User: How does a nanobody grip a largely helical site where glutamates sit among alanine, methionine and aromatic side chains? The target is an antitoxin SocA-like Panacea domain-containing protein from Lactobacillales.

Target: MLFGSTTGWAVFLVKEIPGIVTLSAGKHKSYTVNKRRLCTMATKVYAAMTIANWFLVRHAAEMRADDGIDPMTQMKLHKLLYYAQGVHLAVTDAPLFSDDLLAWQHGPVVRSLYDRYKGQRTLDTPITAQEAADYDQVESDQNAAEILEAVYDRYGEYSAAQLREMTHAEAPWAETPHNEVISQDLIERFFKQNIVIQ

Starting nanobody: QVQLQESGGGLVQPGGSLRLSCAASGFTSNLGALSWVRQAPGEGREWVSAIVVSVDLTYYADSVKGRFTIARDNVKNTLYLLMDSLKSDDTAVYYCARGEDSDDEPEPSRIWGQGTQVTVSS

A model of the two together, with the target as the first chain:
Amino acid sequence: MLFGSTTGWAVFLVKEIPGIVTLSAGKHKSYTVNKRRLCTMATKVYAAMTIANWFLVRHAAEMRADDGIDPMTQMKLHKLLYYAQGVHLAVTDAPLFSDDLLAWQHGPVVRSLYDRYKGQRTLDTPITAQEAADYDQVESDQNAAEILEAVYDRYGEYSAAQLREMTHAEAPWAETPHNEVISQDLIERFFKQNIVIQ
Amino acid sequence: QVQLQESGGGLVQPGGSLRLSCAASGFTSNLGALSWVRQAPGEGREWVSAIVVSVDLTYYADSVKGRFTIARDNVKNTLYLLMDSLKSDDTAVYYCARGEDSDDEPEPSRIWGQGTQVTVSS
């Protein structure tokens, strides 16, 4: 009922596999994060740009492996940041990055990322040394890296337009007035309820 | 110009059922992402449920999970909210809404219907 033609492992199977959490994938596929192996130490809180650079490097690697993959767009990058923050909040009860997510017309947005890439729709410039260094920093944080890989695998297949539609349907954006901060509590609740299945 | 019109509200006893409809007109494409939002007297708006048509995802607020079902009819461009096991806390004006996709507007907007009243009382 919850997903119509969804997998048979929705709510019941998650309860039968302790330490494993699932990212809800609609009716096509689901992805798991091993919560038991996530860090027992305090989590690092990054600048959103550092996490964005992880996605840019990760996506560049995908493009090198498959010439049919389009360059990252600014809109898509903002949405991937939103999903990364939400999954991290839901799994660890702590934010992945410190920057606010704002409720803009086309979905959640990080102001500093928008200012950095203002005027650019497609982000297809060569990876810089700083972007590579940020990627390496985040990769050394096994908890963050596992969450980011799951988010990229789950949401990276959607178009920017599909991700916009998805965020428009979700309570965090829908309940937040224009240009206001989408509260972390609202994000965490929605993701625990609808995205991360334990 | 897209317009949304809700219907199907009414007075019902606790434990009863209703089906709300949201008829969409002025569309030349699919319905996209549509949601139900409700507002009880003296309270703010509460997101209830949503469907993302292009990826066939549905979402529910915890307060309605297991009792409400969101569904659509692409042929009629109609969104439904099937409400079962109604409680007094479900009393509200129910609105359907769609996010504005146009870049022509300087401010974000959602397209709203006029609302339909649901009253659950003994």
């Amino acid at each position: 009922m919850l997903f119509g033609s969804t997998t048979g492992w929705a709510v019941f199977l998650v309860k039968e596999i302790p330490g494993i959490v699932t990212l809800s994938a609609g009716k096509h596929k689901s992805y798991t994060v091993n919560k038991r192996r996530l860090c027992t130490m305090a989590t690092k809180v990054y600048a959103a740009m550092t996490i964005a650079n992880w996605f840019l490097v990760r996506h560049a690697a995908e493009m090198r492996a498959d010439d049919g993959i389009d360059p990252m767009t600014q809109m898509k990058l903002h949405k991937l940041l939103y999903y990364a923050q939400g999954v991290h909040l839901a799994v660890t009860d702590a934010p992945l990055f410190s920057d606010d997510l704002l409720a803009w017309q086309h979905g959640p947005v990080v102001r500093s990322l928008y200012d950095r890439y203002k005027g650019q729709r497609t982000l297809d410039t060569p990876i810089t040394a700083q972007e590579a260094a940020d990627y390496d920093q985040v990769e050394s944080d096994q908890n963050a890296a596992e969450i980011l890989e799951a988010v990229y695998d789950r949401y990276g297949e959607y178009s920017a337009a599909q991700l916009r539609e998805m965020t428009h349907a979700e309570a965090p954006w829908a309940e937040t007035p224009h240009n206001e901060v989408i509260s972390q509590d609202l994000i965490e609740r929605f993701f625990k309820q609808n995205i991360v299945i334990q | 110009q897209v317009q949304l019109q809700e219907s199907g509200g009414g007075l019902v006893q606790p434990g009863g059922s209703l089906r709300l409809s949201c008829a969409a007109s002025g569309f030349t494409s699919n319905l996209g992402a549509l949601s139900w939002v409700r507002q009880a007297p003296g309270e703010g708006r509460e997101w209830v449920s949503a469907i993302v048509v292009s990826v066939d995802l549905t979402y529910y607020a915890d307060s309605v999970k297991g009792r409400f079902t969101i569904a659509r009819d692409n042929v009629k461009n109609t969104l439904y909210l099937l409400m079962d096991s109604l409680k007094s806390d479900d009393t509200a004006v129910y609105y359907c809404a769609r996010g504005e996709d146009s870049d022509d507007e300087p401010e974000p907007s959602r397209i709203w219907g006029q609302g339909t009243q649901v009253t659950v009382s003994s």

Reply: It has to cover nonpolar surface while leaving charged groups with water or hydrogen-bond partners. All structures and binding outcomes here are computed, not measured. Numbering runs sequentially along each chain, rather than by an antibody scheme.

User: Is the candidate with binder mutations Val52 to Asn and Leu57 to Tyr predicted to outperform the start?

Reply: No, it is predicted to do far worse. In the start, these CDR2 residues both rest against target Met166, with Val52 also meeting target Glu165 and Leu57 target Gly26. The candidate has no reliable modelled placement. Added polarity or bulk may spoil the fit around the methionine, but neither mutation can be singled out.

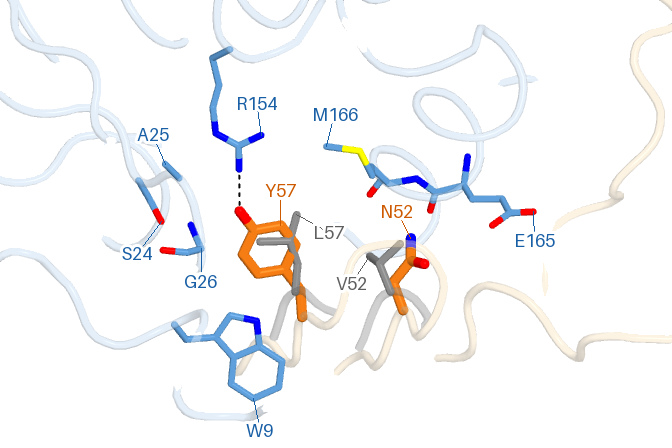
Val52 to Asn and Leu57 to Tyr near target Gly26, Glu165 and Met166, with old side chains gray, new ones orange and target residues blue. In every panel, a dashed line is a polar contact in that particular model; the discussion ignores those that don't recur across predictions.

User: Is Ser102 to Asn expected to make the binder stickier?

Reply: No, predicted binding is about the same. This CDR3 position goes from a backbone hydrogen bond with target Gln105 to a glancing contact. Elsewhere, binder Tyr59 gains packing on target Ile195, while binder Arg110 loses its bond to target Ala174.

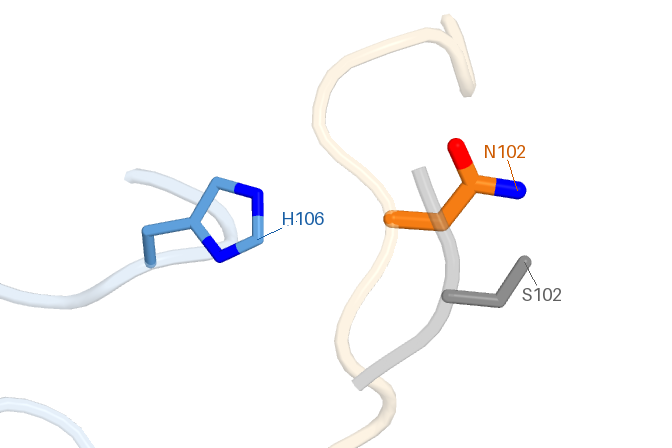
Ser102 to Asn beside target His106.

User: Would Tyr59 to His with Ser102 to Asn beat the start?

Reply: Probably not; it is predicted to fall short. Binder Tyr59 lies against target Ala169, Glu170, Phe190 and Asn194 and hydrogen-bonds to the glutamate, whereas histidine keeps only the phenylalanine contact. Binder Trp47 also loses its bond to target Ala169. Since Asn102 is neutral alone and keeps its backbone bond here, His59 is the likely cause.

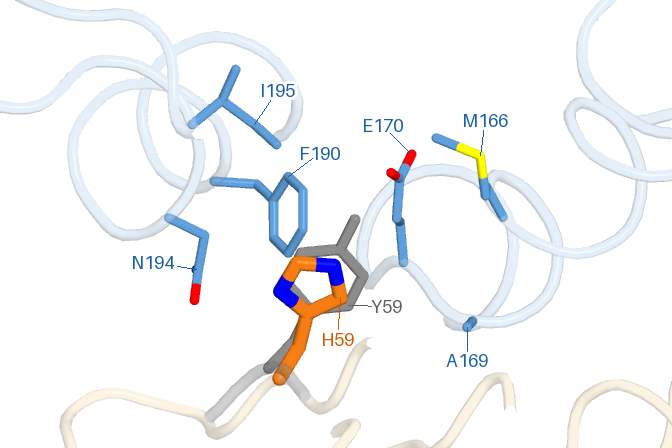
Tyr59 to His among target Ala169, Glu170, Phe190 and Asn194.

User: What would you expect Leu57 to Ile to do to binding?

Reply: Probably nothing; the prediction is about level. Isoleucine gives up target Gly26 but still covers target Met166, which suggests that either aliphatic shape serves.

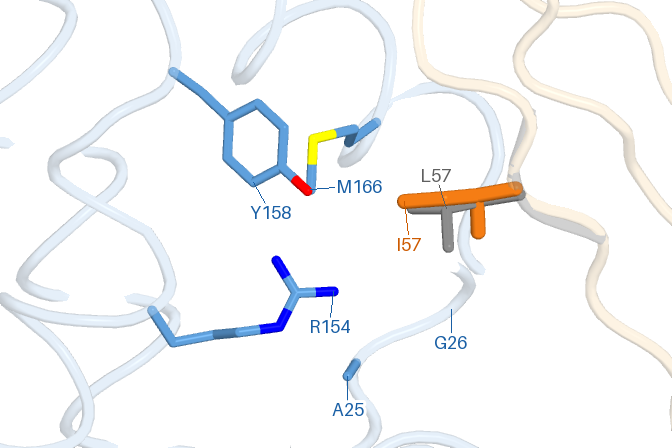
Leu57 to Ile near target Gly26 and Met166.

User: Do Val55 to Thr and Asp56 to Ser bring stronger predicted binding?

Reply: No, predicted binding weakens greatly. In the start, binder Val55 nestles against target Tyr158, Gln162 and Met166, and binder Asp56 forms a salt bridge with target Lys27. No dependable complex emerges for the candidate. A hydroxyl in a nonpolar contact, the lost charge, or both could be responsible.

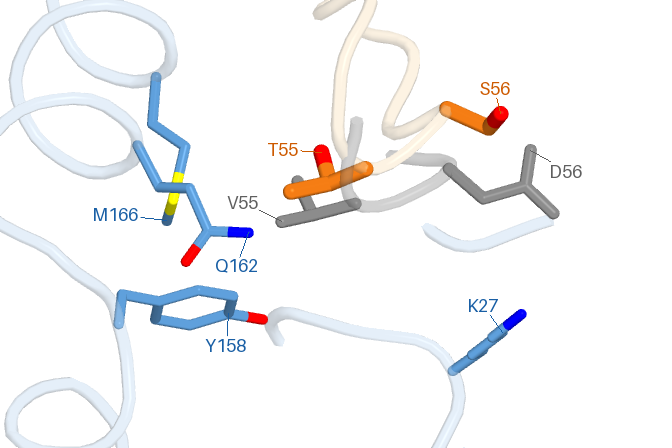
Val55 to Thr and Asp56 to Ser near target Lys27, Tyr158, Gln162 and Met166.

User: Does Ala33 to Lys with Glu105 to Leu outperform the start?

Reply: No, it underperforms by a wide computed margin. Binder Ala33 in CDR1 sits against target Ala169, while binder Glu105 only grazes target Gln105. The candidate cannot be placed with confidence. Crowding by a long, charged lysine is plausible, though the leucine may contribute.

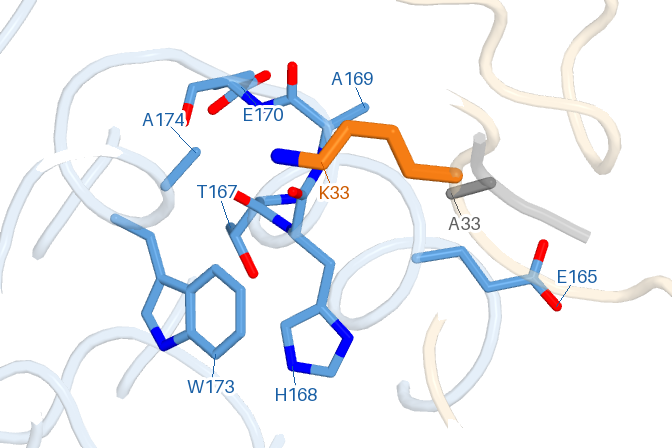
Ala33 to Lys, laid onto the earlier design's pose, near target Glu165, His168 and Ala169.

User: Are Ser54 to Lys and Leu57 to Trp expected to make it stickier?

Reply: No, it is predicted to be far less sticky. Lysine replaces the binder hydroxyl that bonds to target Glu165, and tryptophan puts a large ring where leucine meets target Gly26 and Met166. The new contacts are uncertain, but a lost bond or crowding may outweigh any charge attraction.

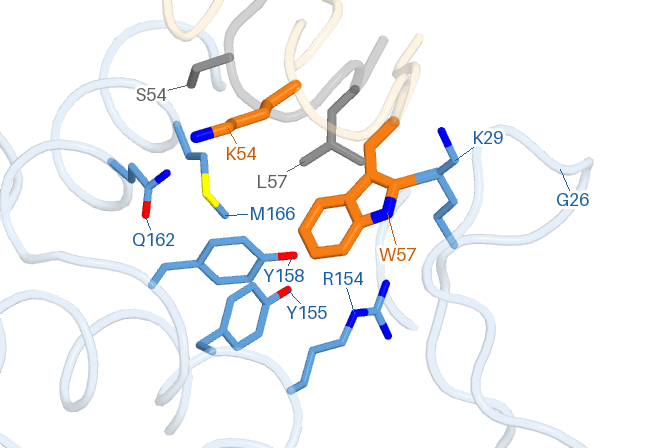
Ser54 to Lys and Leu57 to Trp near target Gly26, Tyr158 and Met166.

User: If Gly99 to Ala were built, would it beat the start?

Reply: Most likely, yes; predicted binding improves. Binder Gly99 in CDR3 hardly reaches target His168, whereas alanine packs against it. The added methyl probably fills a small gap and may steady the loop, although binder Arg110 loses its bond to target Ala174. This becomes the best design so far, and Ala99 carries forward.

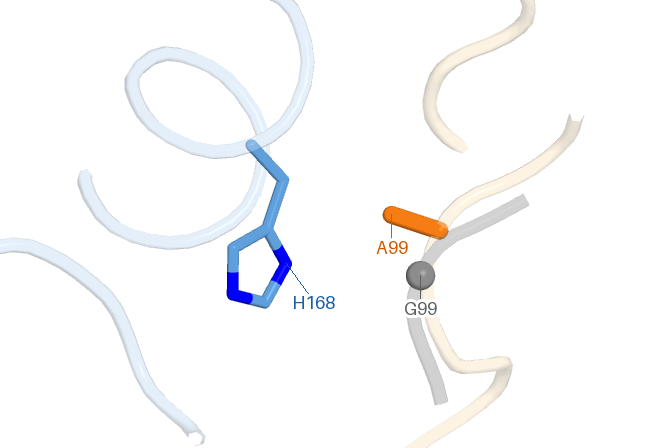
Gly99 to Ala beside target His168.

User: What should adding Leu57 to Ile and Pro106 to Glu do?

Reply: It is expected to strengthen binding. Binder residue 57 stays on target Met166, and residue 106 has no lasting target contact before or after. Hydrogen bonds appear from binder Asp62 to target Gln193 and from the binder's Ser102 backbone to target His106. Ile57 alone is neutral in the start, so replacing proline may let CDR3 settle differently, but that mutation is not isolated. Both carry forward.

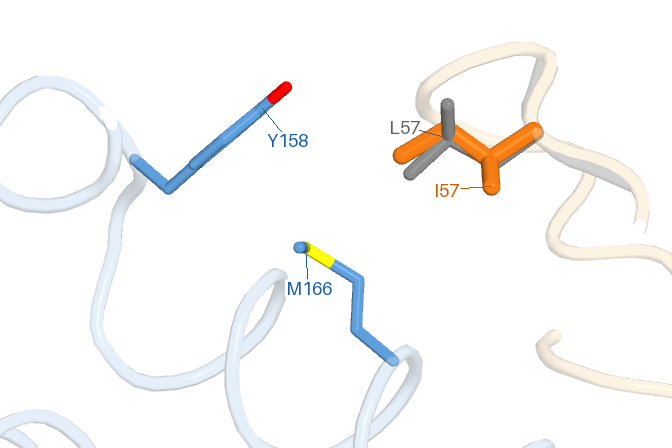
Leu57 to Ile near target Tyr158 and Met166, with the old binder laid onto the new pose.

User: Do Val55 to Ile and Tyr59 to Asp give stronger modelled binding than the best design so far?

Reply: No, modelled binding is much weaker, with no trustworthy arrangement of the complex. Aspartate removes the binder ring lying on target Phe190 and would put negative charge beside target Glu170. Isoleucine might also crowd valine's place against target Tyr158, Gln162 and Met166.

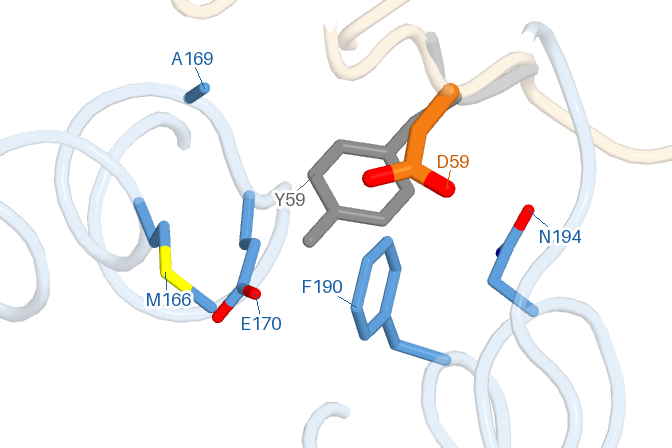
Tyr59 to Asp near target Glu170, Phe190 and Asn194.

User: Does Ser102 to Asn, on this background, outperform the best design so far?

Reply: No, predicted performance is on par. The binder's backbone bond to target His106 gives way to faint contact with target Gln105 and His106, so that bond seems dispensable.

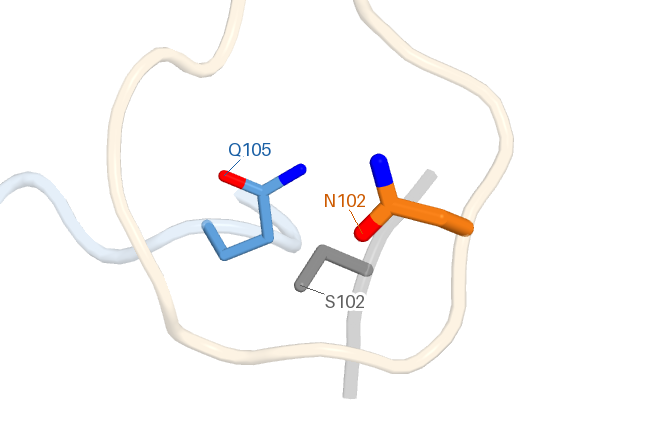
Ser102 to Asn beside target Gln105.

User: Are Val55 to Leu and Asp101 to Tyr predicted to tighten the grip?

Reply: No, the predicted grip loosens. Leucine keeps valine's partners, target Tyr158, Gln162 and Met166. Binder Asp101 only brushes target Arg164, while tyrosine packs against target His106, Arg164 and His168 and hydrogen-bonds to the last. Binder Pro108 loses target Gln105, but the contacts do not readily explain the decline.

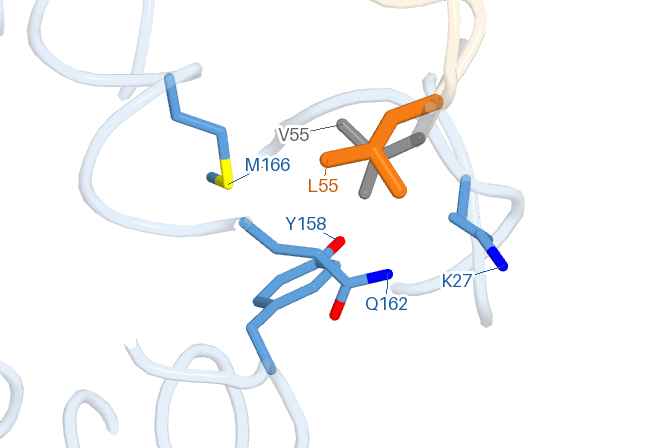
Val55 to Leu among target Tyr158, Gln162 and Met166.

User: Would Ser102 to Tyr with Pro108 to Met beat the best design so far?

Reply: Probably not; it falls short in the prediction. Tyrosine loses the backbone bond to target His106 and merely skims the surface. Methionine finds no steady partner where proline rests on target Gln105 and His178, and binder Asp62 loses its bond to target Gln193. Together, the larger side chains may seat CDR3 less well.

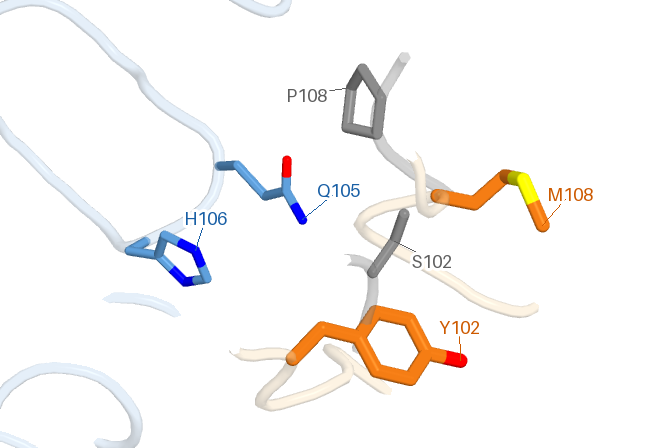
Ser102 to Tyr and Pro108 to Met near target Gln105 and His106, with the old binder laid onto the new pose.

User: What would you expect from Thr28 to Ile with Arg110 to Phe?

Reply: Weaker binding is expected. Binder residue 28 has no persistent target contact in either form. Binder Arg110 hydrogen-bonds to the backbone of target Trp173 and Thr176; phenylalanine lies against target Trp173 and Ala174 but cannot supply those bonds, which may explain the drop. Binder Asp62 also loses its bond to target Gln193, and binder Ser102 switches from target His106 to Gln105.

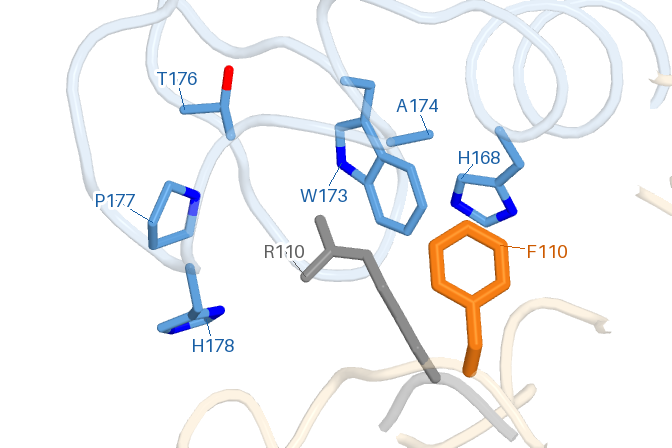
Arg110 to Phe near target Trp173, Ala174 and Thr176.

User: Does Tyr59 to Phe bring stronger computed binding?

Reply: No, computed binding weakens. The ring keeps its packing and adds target Ile195, but the hydrogen bond to target Glu170 disappears. Binder Val55 also slips off target Met166, and binder Tyr60 loses its backbone bond to target Asn194. Only the hydroxyl is removed, so it probably both satisfies the glutamate and positions this stretch of the binder.

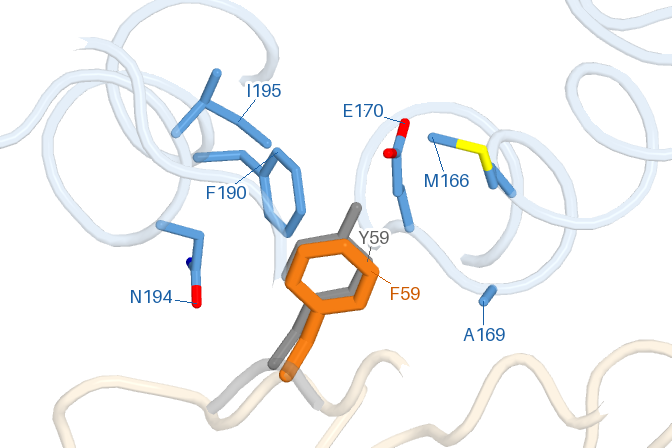
Tyr59 to Phe near target Glu170, Phe190 and Ile195.

User: Does Gly32 to Tyr with Pro108 to Lys outperform the best design so far?

Reply: Yes, it is predicted to bind better. Binder residue 32 only grazes target Glu165 either way. Where proline touches target Gln105 and His178, lysine lies along target Trp173 and His178 and hydrogen-bonds to the backbone of target Trp173 and Thr176. A long chain ending in an amine plausibly suits these rings and carbonyls.

Elsewhere, binder Leu31 meets target Ala161, and binder Glu105 pairs backbones with target Gln105. Target Glu165 trades its bond with binder Ser54 for one with the backbone of binder Ala33. The credit cannot be divided, and both mutations carry forward.

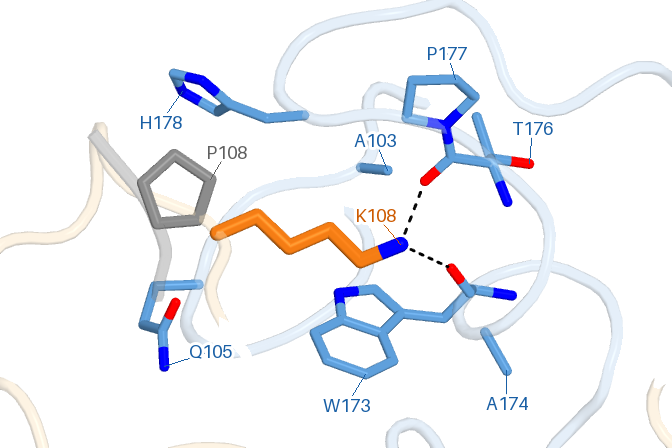
Pro108 to Lys near target Gln105, Trp173, Thr176 and His178.

User: Are Ile57 to Leu and Glu107 to Ser expected to make that design stickier?

Reply: No, predicted binding is essentially unchanged. Leucine still covers target Met166. Binder Ser107 hydrogen-bonds to target Gln105, which the glutamate scarcely reaches, while binder Leu31 loses target Ala161. Neither mutation is kept.

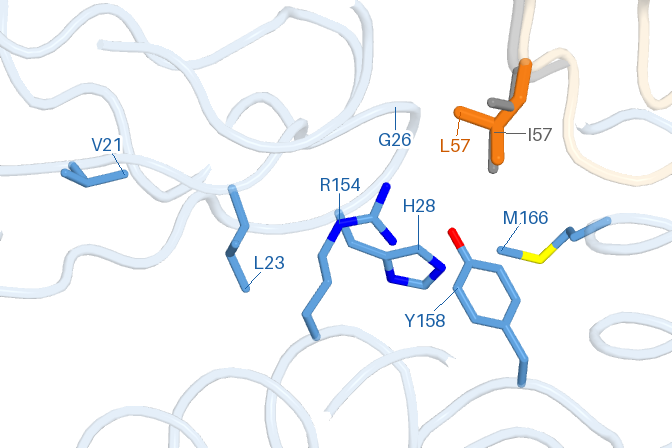
Ile57 to Leu near target Gly26, Tyr158 and Met166.

User: If built, would Arg110 to Leu beat the best design so far?

Reply: Probably not; they are predicted to be even, so arginine stays. Leucine retains target Trp173 but loses the packing and hydrogen bond at target Ala174, and binder Leu31 leaves target Ala161. Arginine's bonding thus seems optional here, perhaps because binder Lys108 now serves the nearby target backbone.

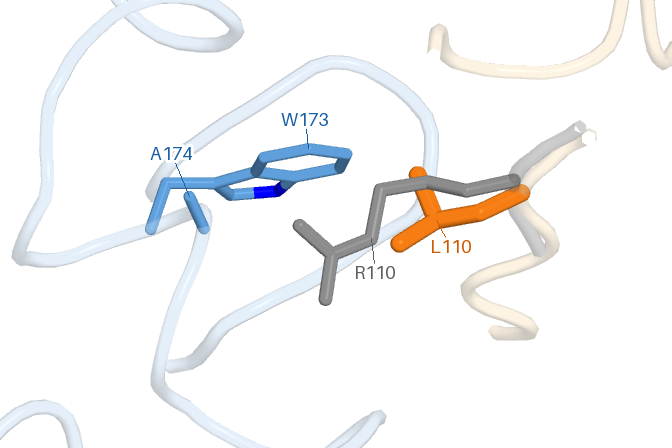
Arg110 to Leu beside target Trp173 and Ala174.

User: Which candidate ranks highest overall?

Reply: The one combining Gly32 to Tyr, Leu57 to Ile, Gly99 to Ala, Pro106 to Glu and Pro108 to Lys. It is predicted to bind far better than the start, with a confidently modelled interface.

Its sequence: QVQLQESGGGLVQPGGSLRLSCAASGFTSNLYALSWVRQAPGEGREWVSAIVVSVDITYYADSVKGRFTIARDNVKNTLYLLMDSLKSDDTAVYYCARAEDSDDEEEKSRIWGQGTQVTVSS

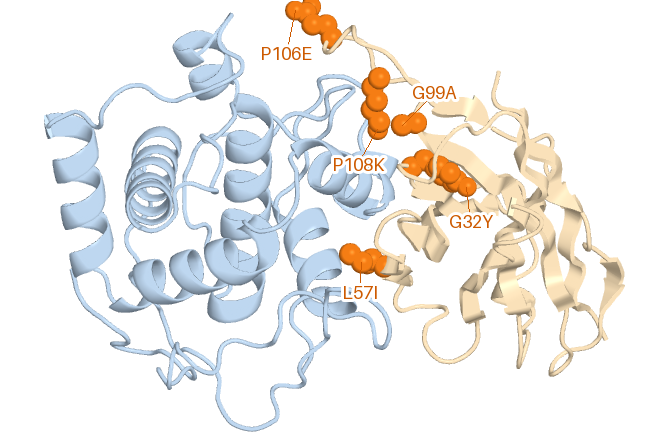
The whole final complex, with the target pale blue, the binder pale orange and side chains that differ from the start as orange spheres.

User: What does this target want from a binder?

Reply: The predictions favor close nonpolar packing on its helices, with well-placed hydrogen bonds. The clearest preference is tyrosine at binder position 59, its ring on target Phe190 and its hydroxyl on target Glu170. Small alanines at binder 33 and 99 fit target Ala169 and His168. Valines at binder 52 and 55, with leucine or isoleucine at 57, cover the target helix around Gln162 and Met166. Binder Trp47 lies on target Ala171, Glu175 and Phe190, though no candidate varies it.

In CDR3, the favored design has Lys108 reaching the backbone of target Trp173 and Thr176, with the caveat that it arrives alongside binder Tyr32. Binder position 102 accepts serine or asparagine, and 110 accepts leucine in the final background.

The predictions disfavor replacing binder Tyr59. From paired mutations only, they also argue against polar replacements for the CDR2 valines, lysine at binder 33 or 54, and aromatic rings at binder 57, 101, 102 or 110. Extra contacts alone do not ensure better predicted binding.